# Side-chain substitutions in a minibinder against an archaeal nucleotidyl transferase domain protein

The starting design was a 66-residue minibinder with an N-terminal loop and two helices, modelled against a helical patch and neighbouring strands of its target, a polymerase nucleotidyl transferase domain-containing protein from a Candidatus Bathyarchaeota archaeon.

Target sequence: MLRSDHRLGEGAAGEAWAEAVKAFLERLRERVHVESAVVHGSTSRGGGGYWSDVDLLVVSDDFTDIPLLERLRLLIELKTGKVEALGYTYEELKRMVEKGNPLALGALIDGLAVVESDRVKRLRMEAEKKYFRRGRAWFPRLPTI

Starting binder: ELFLLFEDEDLDEDEFRRAFLRKIRRILRNRGFSEPSIYFFFEKNREKIDDLFELFKEKRKERKRR

The binder's first helix lay against target Leu68, Leu72 and Leu86, with salt bridges to Glu84 and Glu92. Its second helix ran along target Leu69, Leu72, Arg73, Ile76 and Glu77. All structures and effects were computed predictions, and nothing was measured in a laboratory. Each variant was made from the running best and compared with it, and all substitutions were in the binder.

## 1. Arg31→Ile and Leu52→Arg

Arg31, in the first helix, packed against target Leu68 and formed a salt bridge with Glu92, despite lying near the like-charged Arg71. Leu52, in the second helix, contacted target Leu72, Arg73 and Ile76. The variant ranked far lower and could not be placed reliably on the target. Losing the salt bridge or pushing a charge into a largely nonpolar site could each have been responsible.

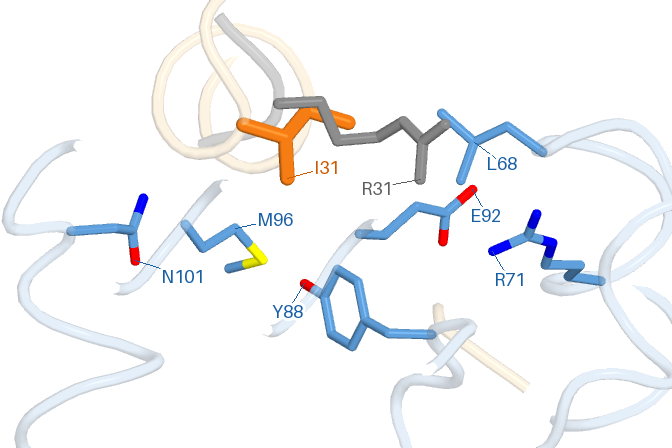
Arg31→Ile overlaid on the earlier pose near target Leu68, Arg71 and Glu92, with the old side chain gray, the new one orange and target residues blue. Only one of the repeated predictions is pictured each time, with dashes for its possible hydrogen bonds; the description keeps to bonds found in a majority of the models.

## 2. Phe3→Asn and Leu52→Thr

Phe3, in the loop, had no consistent target contact, whereas Leu52 sat against target Leu72, Arg73 and Ile76. Together the substitutions were predicted to weaken binding greatly, and no dependable pose emerged. The shorter, more polar threonine probably filled the leucine's site poorly, although an effect of Asn3 could not be excluded.

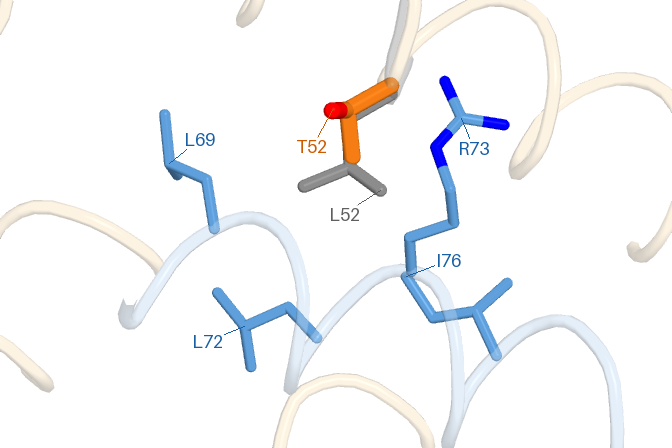
Leu52→Thr overlaid on the earlier pose beside target Leu72, Arg73 and Ile76.

## 3. Ile27→Thr

Ile27 reached from the first helix to target Leu68, Leu72 and Leu86. This substitution alone ranked far lower. Thr27 retained only the Leu68 contact. Threonine is branched like isoleucine but is smaller and carries a hydroxyl, so it probably left this leucine cluster poorly covered.

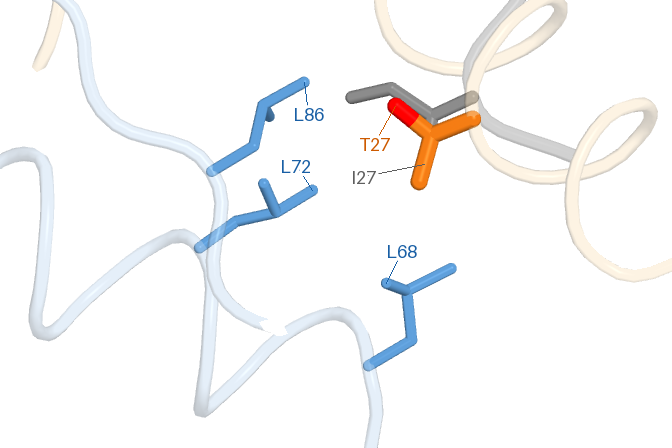
Ile27→Thr with target Leu68, Leu72 and Leu86.

## 4. Glu7→Pro and Leu55→Met

Glu7, in the loop, lay near the like-charged target Asp53, and Leu55, in the second helix, packed against target Arg73, Ile76 and Glu77. The prediction was for much weaker binding. Pro7 made no stable contact, while Met55 kept the leucine's partners, so the contacts did not explain the drop. Proline may have constrained the loop, or the flexible methionine may have packed less firmly.

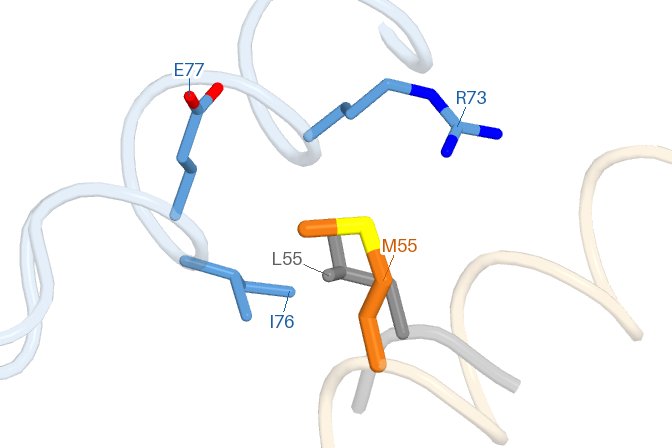
Leu55→Met with target Arg73, Ile76 and Glu77.

## 5. Leu55→Phe

Here Leu55 alone was replaced, at its site against target Arg73, Ile76 and Glu77. The variant ranked higher and became the running best. Phe55 touched the same residues, and its broad ring plausibly covered Ile76 and the aliphatic parts of the charged side chains more fully. Elsewhere, binder Asp8 gained a salt bridge with target Lys82, and binder Arg63 came to rest on target Lys79.

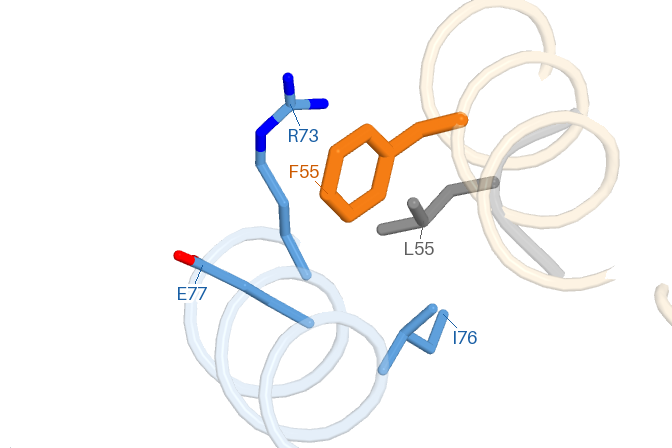
Leu55→Phe with target Arg73, Ile76 and Glu77.

## 6. Leu5→Asn and Arg65→Ala

Neither Leu5, in the loop, nor Arg65, at the end of the second helix, made regular contact with the target. The pair was predicted to strengthen binding, and both were carried forward alongside Phe55.

Asn5 lay against target Asp53 and Glu84, while Ala65 stayed clear of the interface. Binder Leu2 gained contacts with target Asp55 and Glu84, and binder Leu4 with target Ile76, although binder Lys23 lost its salt bridge to Glu84. A small polar residue may have helped the loop settle on this acidic surface, but neither substitution was tested alone.

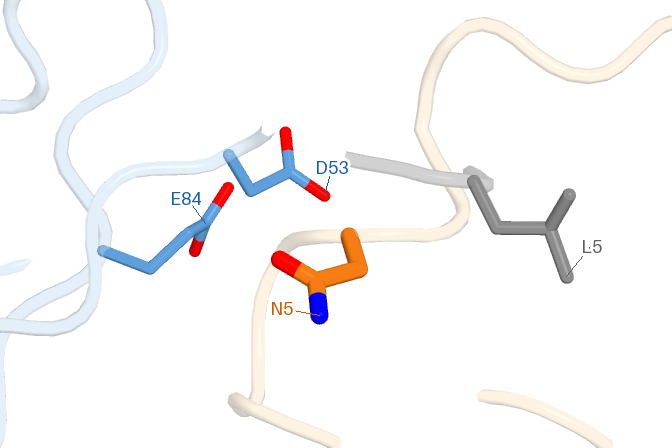
Leu5→Asn near target Asp53 and Glu84, with the old binder overlaid on the new pose.

## 7. Leu2→Lys and Ile27→Met

Leu2 now rested on target Asp55, Glu84 and Leu86, and Ile27 on target Leu68, Leu72 and Leu86. This variant ranked lower. Lys2 found no lasting partner despite the nearby acids, and Met27 kept Leu68 and Leu72 but lost Leu86. Binder Phe3, Leu4 and Asn5 also shed contacts. Poorer coverage of target Leu86 or a loosened loop may have accounted for the decline.

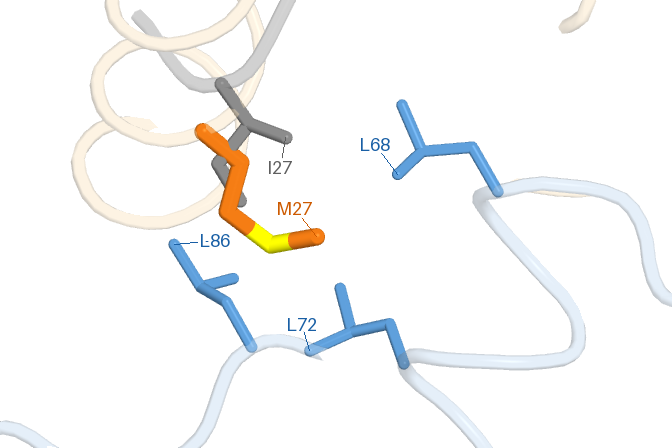
Ile27→Met with target Leu68, Leu72 and Leu86.

## 8. Phe3→Trp

In the running best, Phe3 of the loop touched target Ile76. Tryptophan left the ranking about the same and was not retained. Trp3 contacted target Leu72, Glu84 and Leu86 instead, and made a backbone hydrogen bond with Glu84. The larger ring apparently exchanged one packing arrangement for another of similar value.

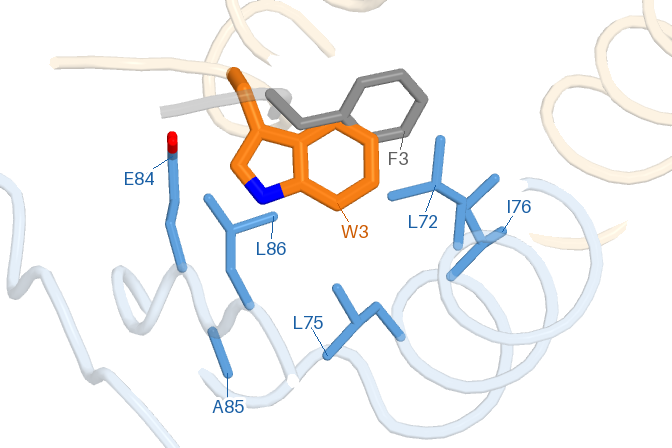
Phe3→Trp among target Leu72, Ile76, Glu84 and Leu86.

## 9. Leu28→His and Leu52→Tyr

Leu28, in the first helix, packed against target Leu68, and Leu52 against target Leu72, Arg73 and Ile76. Predicted binding weakened sharply, leaving the binder without a well-defined position. Histidine would have put polarity against a leucine, and tyrosine may have been too bulky for the site at 52. Their contributions could not be separated.

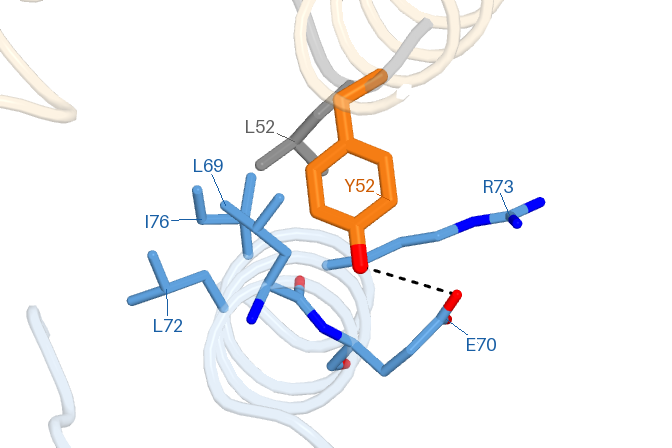
Leu52→Tyr near target Leu69, Leu72, Arg73 and Ile76.

## 10. Phe55→Asp

Phe55 covered target Arg73, Ile76 and Glu77. With aspartate in its place, the design ranked far lower. The new side chain formed a salt bridge with Arg73 but gave up the packing, and binder Leu2 and Leu4 lost contacts too. An ion pair apparently could not compensate for uncovering Ile76, and nearby Glu77 may have disfavoured another negative charge.

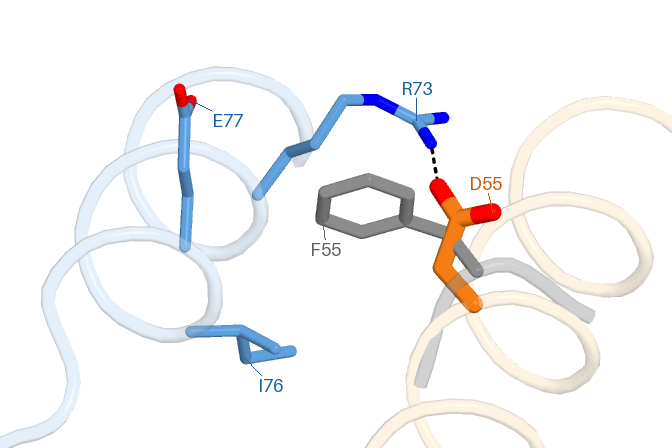
Phe55→Asp with target Arg73, Ile76 and Glu77.

## 11. Leu28→Arg and Lys48→Arg

Leu28 contacted target Leu68, while Lys48, in the second helix, only grazed target Leu69. The variant was predicted to weaken binding severely, and its placement was uncertain. Because the change at 48 was conservative and peripheral, the likelier cause was the charge introduced against Leu68.

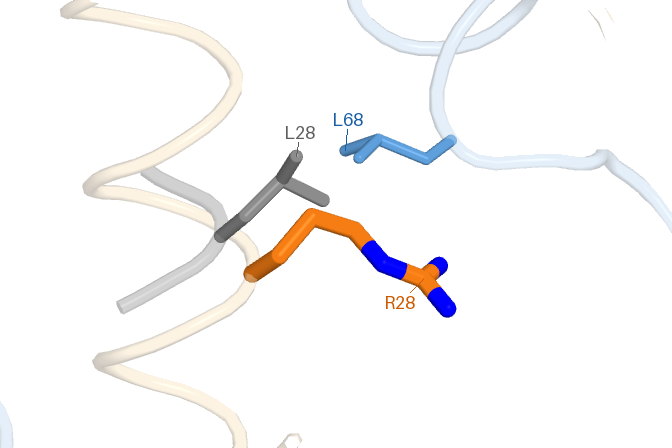
Leu28→Arg beside target Leu68.

## 12. Leu2→Ile and Leu52→Lys

Leu2 lay on target Asp55, Glu84 and Leu86, and Leu52 on target Leu72, Arg73 and Ile76. The combination ranked far below the running best and yielded no trustworthy pose. Isoleucine preserved the nonpolar character at 2, so suspicion fell mainly on Lys52, which would have brought a positive charge to a hydrophobic site beside Arg73.

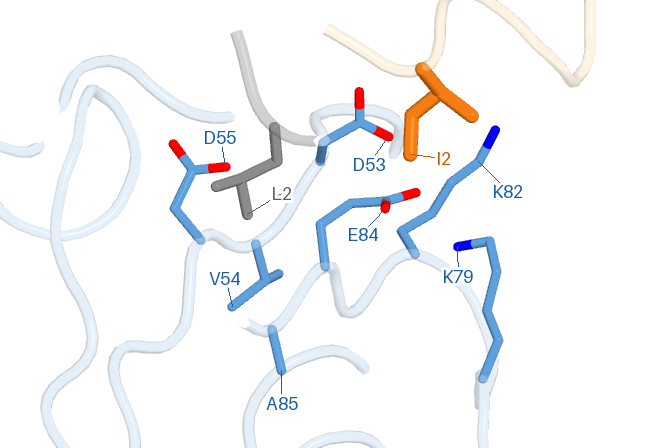
Leu2→Ile overlaid on the earlier pose near target Asp53, Asp55 and Glu84.

## 13. Phe41→Tyr

Phe41, in the second helix, packed against target Leu69. Adding a hydroxyl had little effect on predicted binding, and phenylalanine was kept. Tyr41 preserved the contact, presumably through the same ring surface. Some contacts made by binder Leu4, Asn5 and Arg31 lapsed without evident cost.

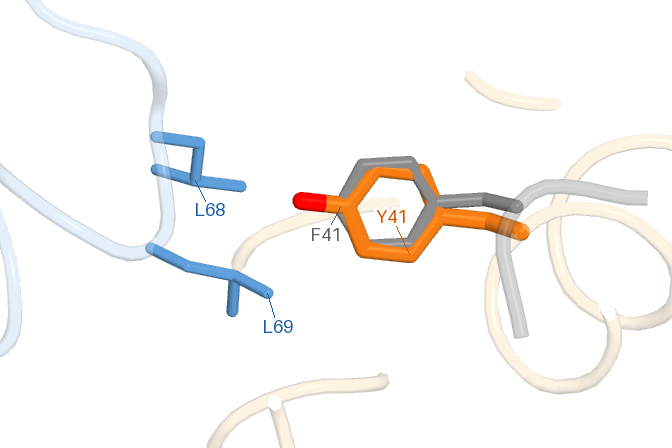
Phe41→Tyr beside target Leu68 and Leu69.

## 14. Phe56→Tyr

Phe56, also in the second helix, touched target Ile76. The variant ranked about level with the running best and was not adopted. Tyr56 still met Ile76, suggesting room for the hydroxyl, although binder Leu4 lost its packing and backbone hydrogen bond with target Glu84.

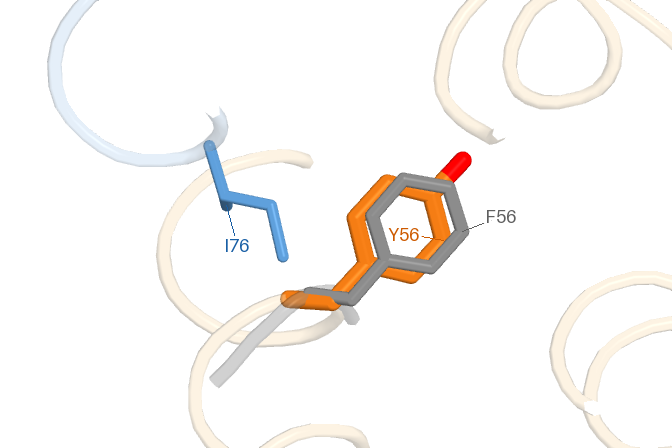
Phe56→Tyr beside target Ile76.

## 15. Asn5→Arg and Lys59→Ile

Asn5 contacted target Asp53 and Glu84, and Lys59, in the second helix, lay against target Ile76. The substitutions were predicted to weaken binding. Arg5 formed a salt bridge with Asp53 but no longer touched Glu84. Ile59 contacted target Glu77 instead of Ile76, and binder Arg63 lost its packing on target Lys79. The new ion pair may have been outweighed by these losses, though the effect could not be assigned to either substitution.

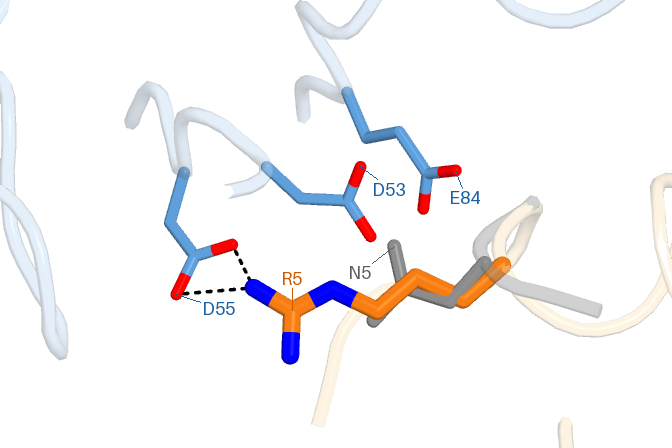
Asn5→Arg with target Asp53, Asp55 and Glu84.

## 16. Lys48→Leu and Leu52→Ala

Lys48 made only marginal contact with target Leu69, while Leu52 occupied the site formed by target Leu72, Arg73 and Ile76. The ranking fell steeply, and no pose could be assigned with confidence. Alanine probably left a gap that leucine at 48 could not make up for. Every replacement of Leu52 so far had accompanied a large drop, though always with a second substitution present.

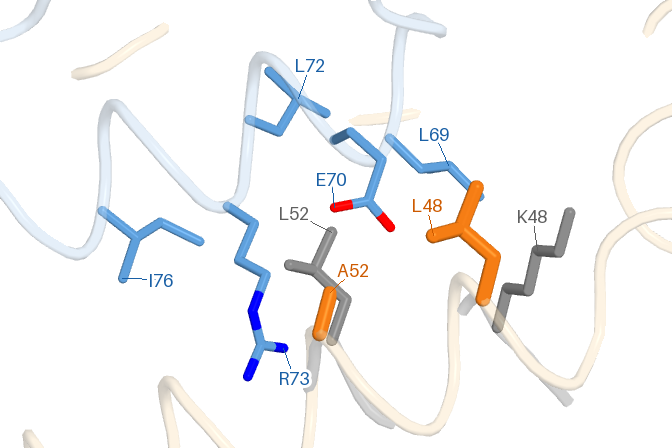
Leu52→Ala and Lys48→Leu overlaid on the earlier pose near target Leu69, Leu72, Arg73 and Ile76.

## 17. Leu2→Ile

Leu2, which touched target Asp55, Glu84 and Leu86, was now replaced on its own. Predicted binding was essentially unchanged, and leucine stayed. Ile2 had no persistent contact and binder Leu4 lost contacts as well, while binder Lys23 regained its salt bridge with target Glu84. The Leu2 contacts thus seemed dispensable, which pointed more firmly to Lys52 in variant 12 and, tentatively, to Met27 in variant 7.

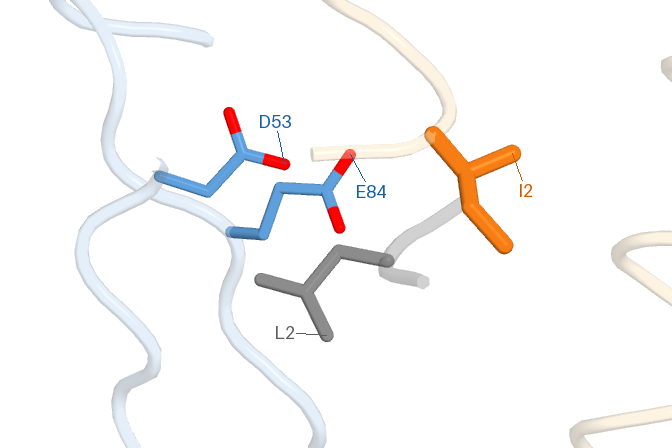
Leu2→Ile near target Asp53 and Glu84, with the old binder overlaid on the new pose.

## 18. Arg63→Trp

Arg63, late in the second helix, hydrogen-bonded to the backbone of target Ile76 and packed against target Lys79. The variant ranked much the same and was not carried forward. Trp63 kept the Lys79 contact without the hydrogen bond. Binder Glu1 approached the like-charged target Glu84, and binder Leu2 and Leu4 lost contacts. The hydrogen bond may have contributed little, or the ring may have offset its loss.

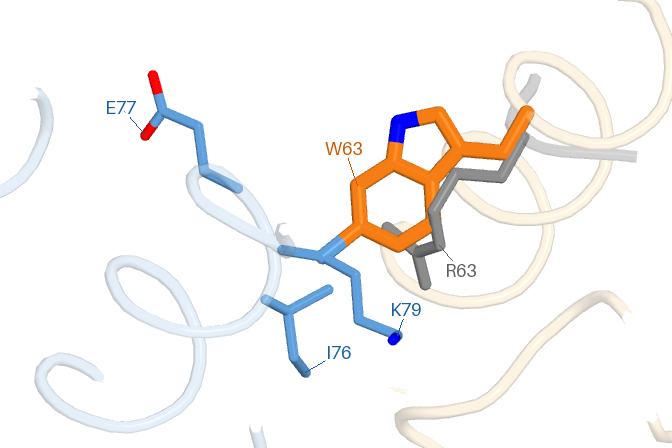
Arg63→Trp with target Ile76, Glu77 and Lys79.

## 19. Leu2→His and Glu7→Gly

Leu2 packed against target Asp55, Glu84 and Leu86, and Glu7 now against target Lys79. The pair made no appreciable difference to the ranking and was not kept. His2 hydrogen-bonded to target Asp53 and Asp55 and touched Glu84, whereas Gly7 made no consistent contact. Binder Asn5 lost target Glu84, and binder Arg63 lost its backbone hydrogen bond. The polar gains may simply have balanced these losses.

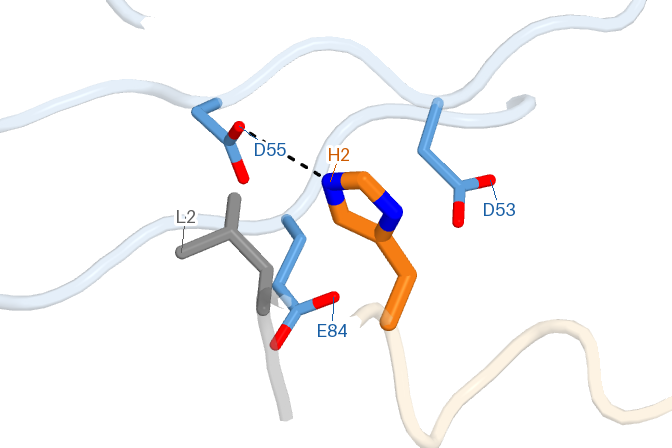
Leu2→His near target Asp53, Asp55 and Glu84, with the old binder overlaid on the new pose.

## The best design and what the target favoured

Variant 6, carrying Leu5→Asn, Leu55→Phe and Arg65→Ala, was the best design overall. It ranked higher than the start, and its interface was predicted with confidence.

Final binder: ELFLNFEDEDLDEDEFRRAFLRKIRRILRNRGFSEPSIYFFFEKNREKIDDLFEFFKEKRKERKAR

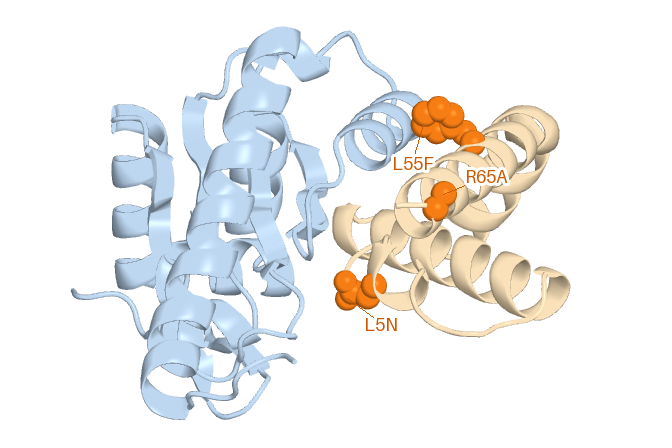
The whole final complex, with the target pale blue, the binder pale orange and the side chains that differ from the start as orange spheres.

The predictions favoured close nonpolar coverage of target Leu68, Leu69, Leu72, Ile76 and Leu86. The clearest evidence came from binder position 27, where isoleucine ranked far above threonine, and position 55, where phenylalanine ranked above leucine and far above aspartate. Leucine also appeared to be preferred at 28 and 52, although that inference rested on paired substitutions. Either phenylalanine or tyrosine served at 41 and 56.

The edges of the interface were more permissive. Asn5, introduced together with Ala65, appeared to suit target Asp53 and Glu84, while positions 2, 3, 7 and 63 accepted some alternatives without predicted gain. The salt bridges from binder Arg31 to target Glu92 and from binder Asp8 to target Lys82 were present in the best design, but their value was never isolated.

Above all, the predictions argued against charged, polar or undersized side chains at 27, 28, 52 and 55, and against giving up hydrophobic packing to gain a salt bridge.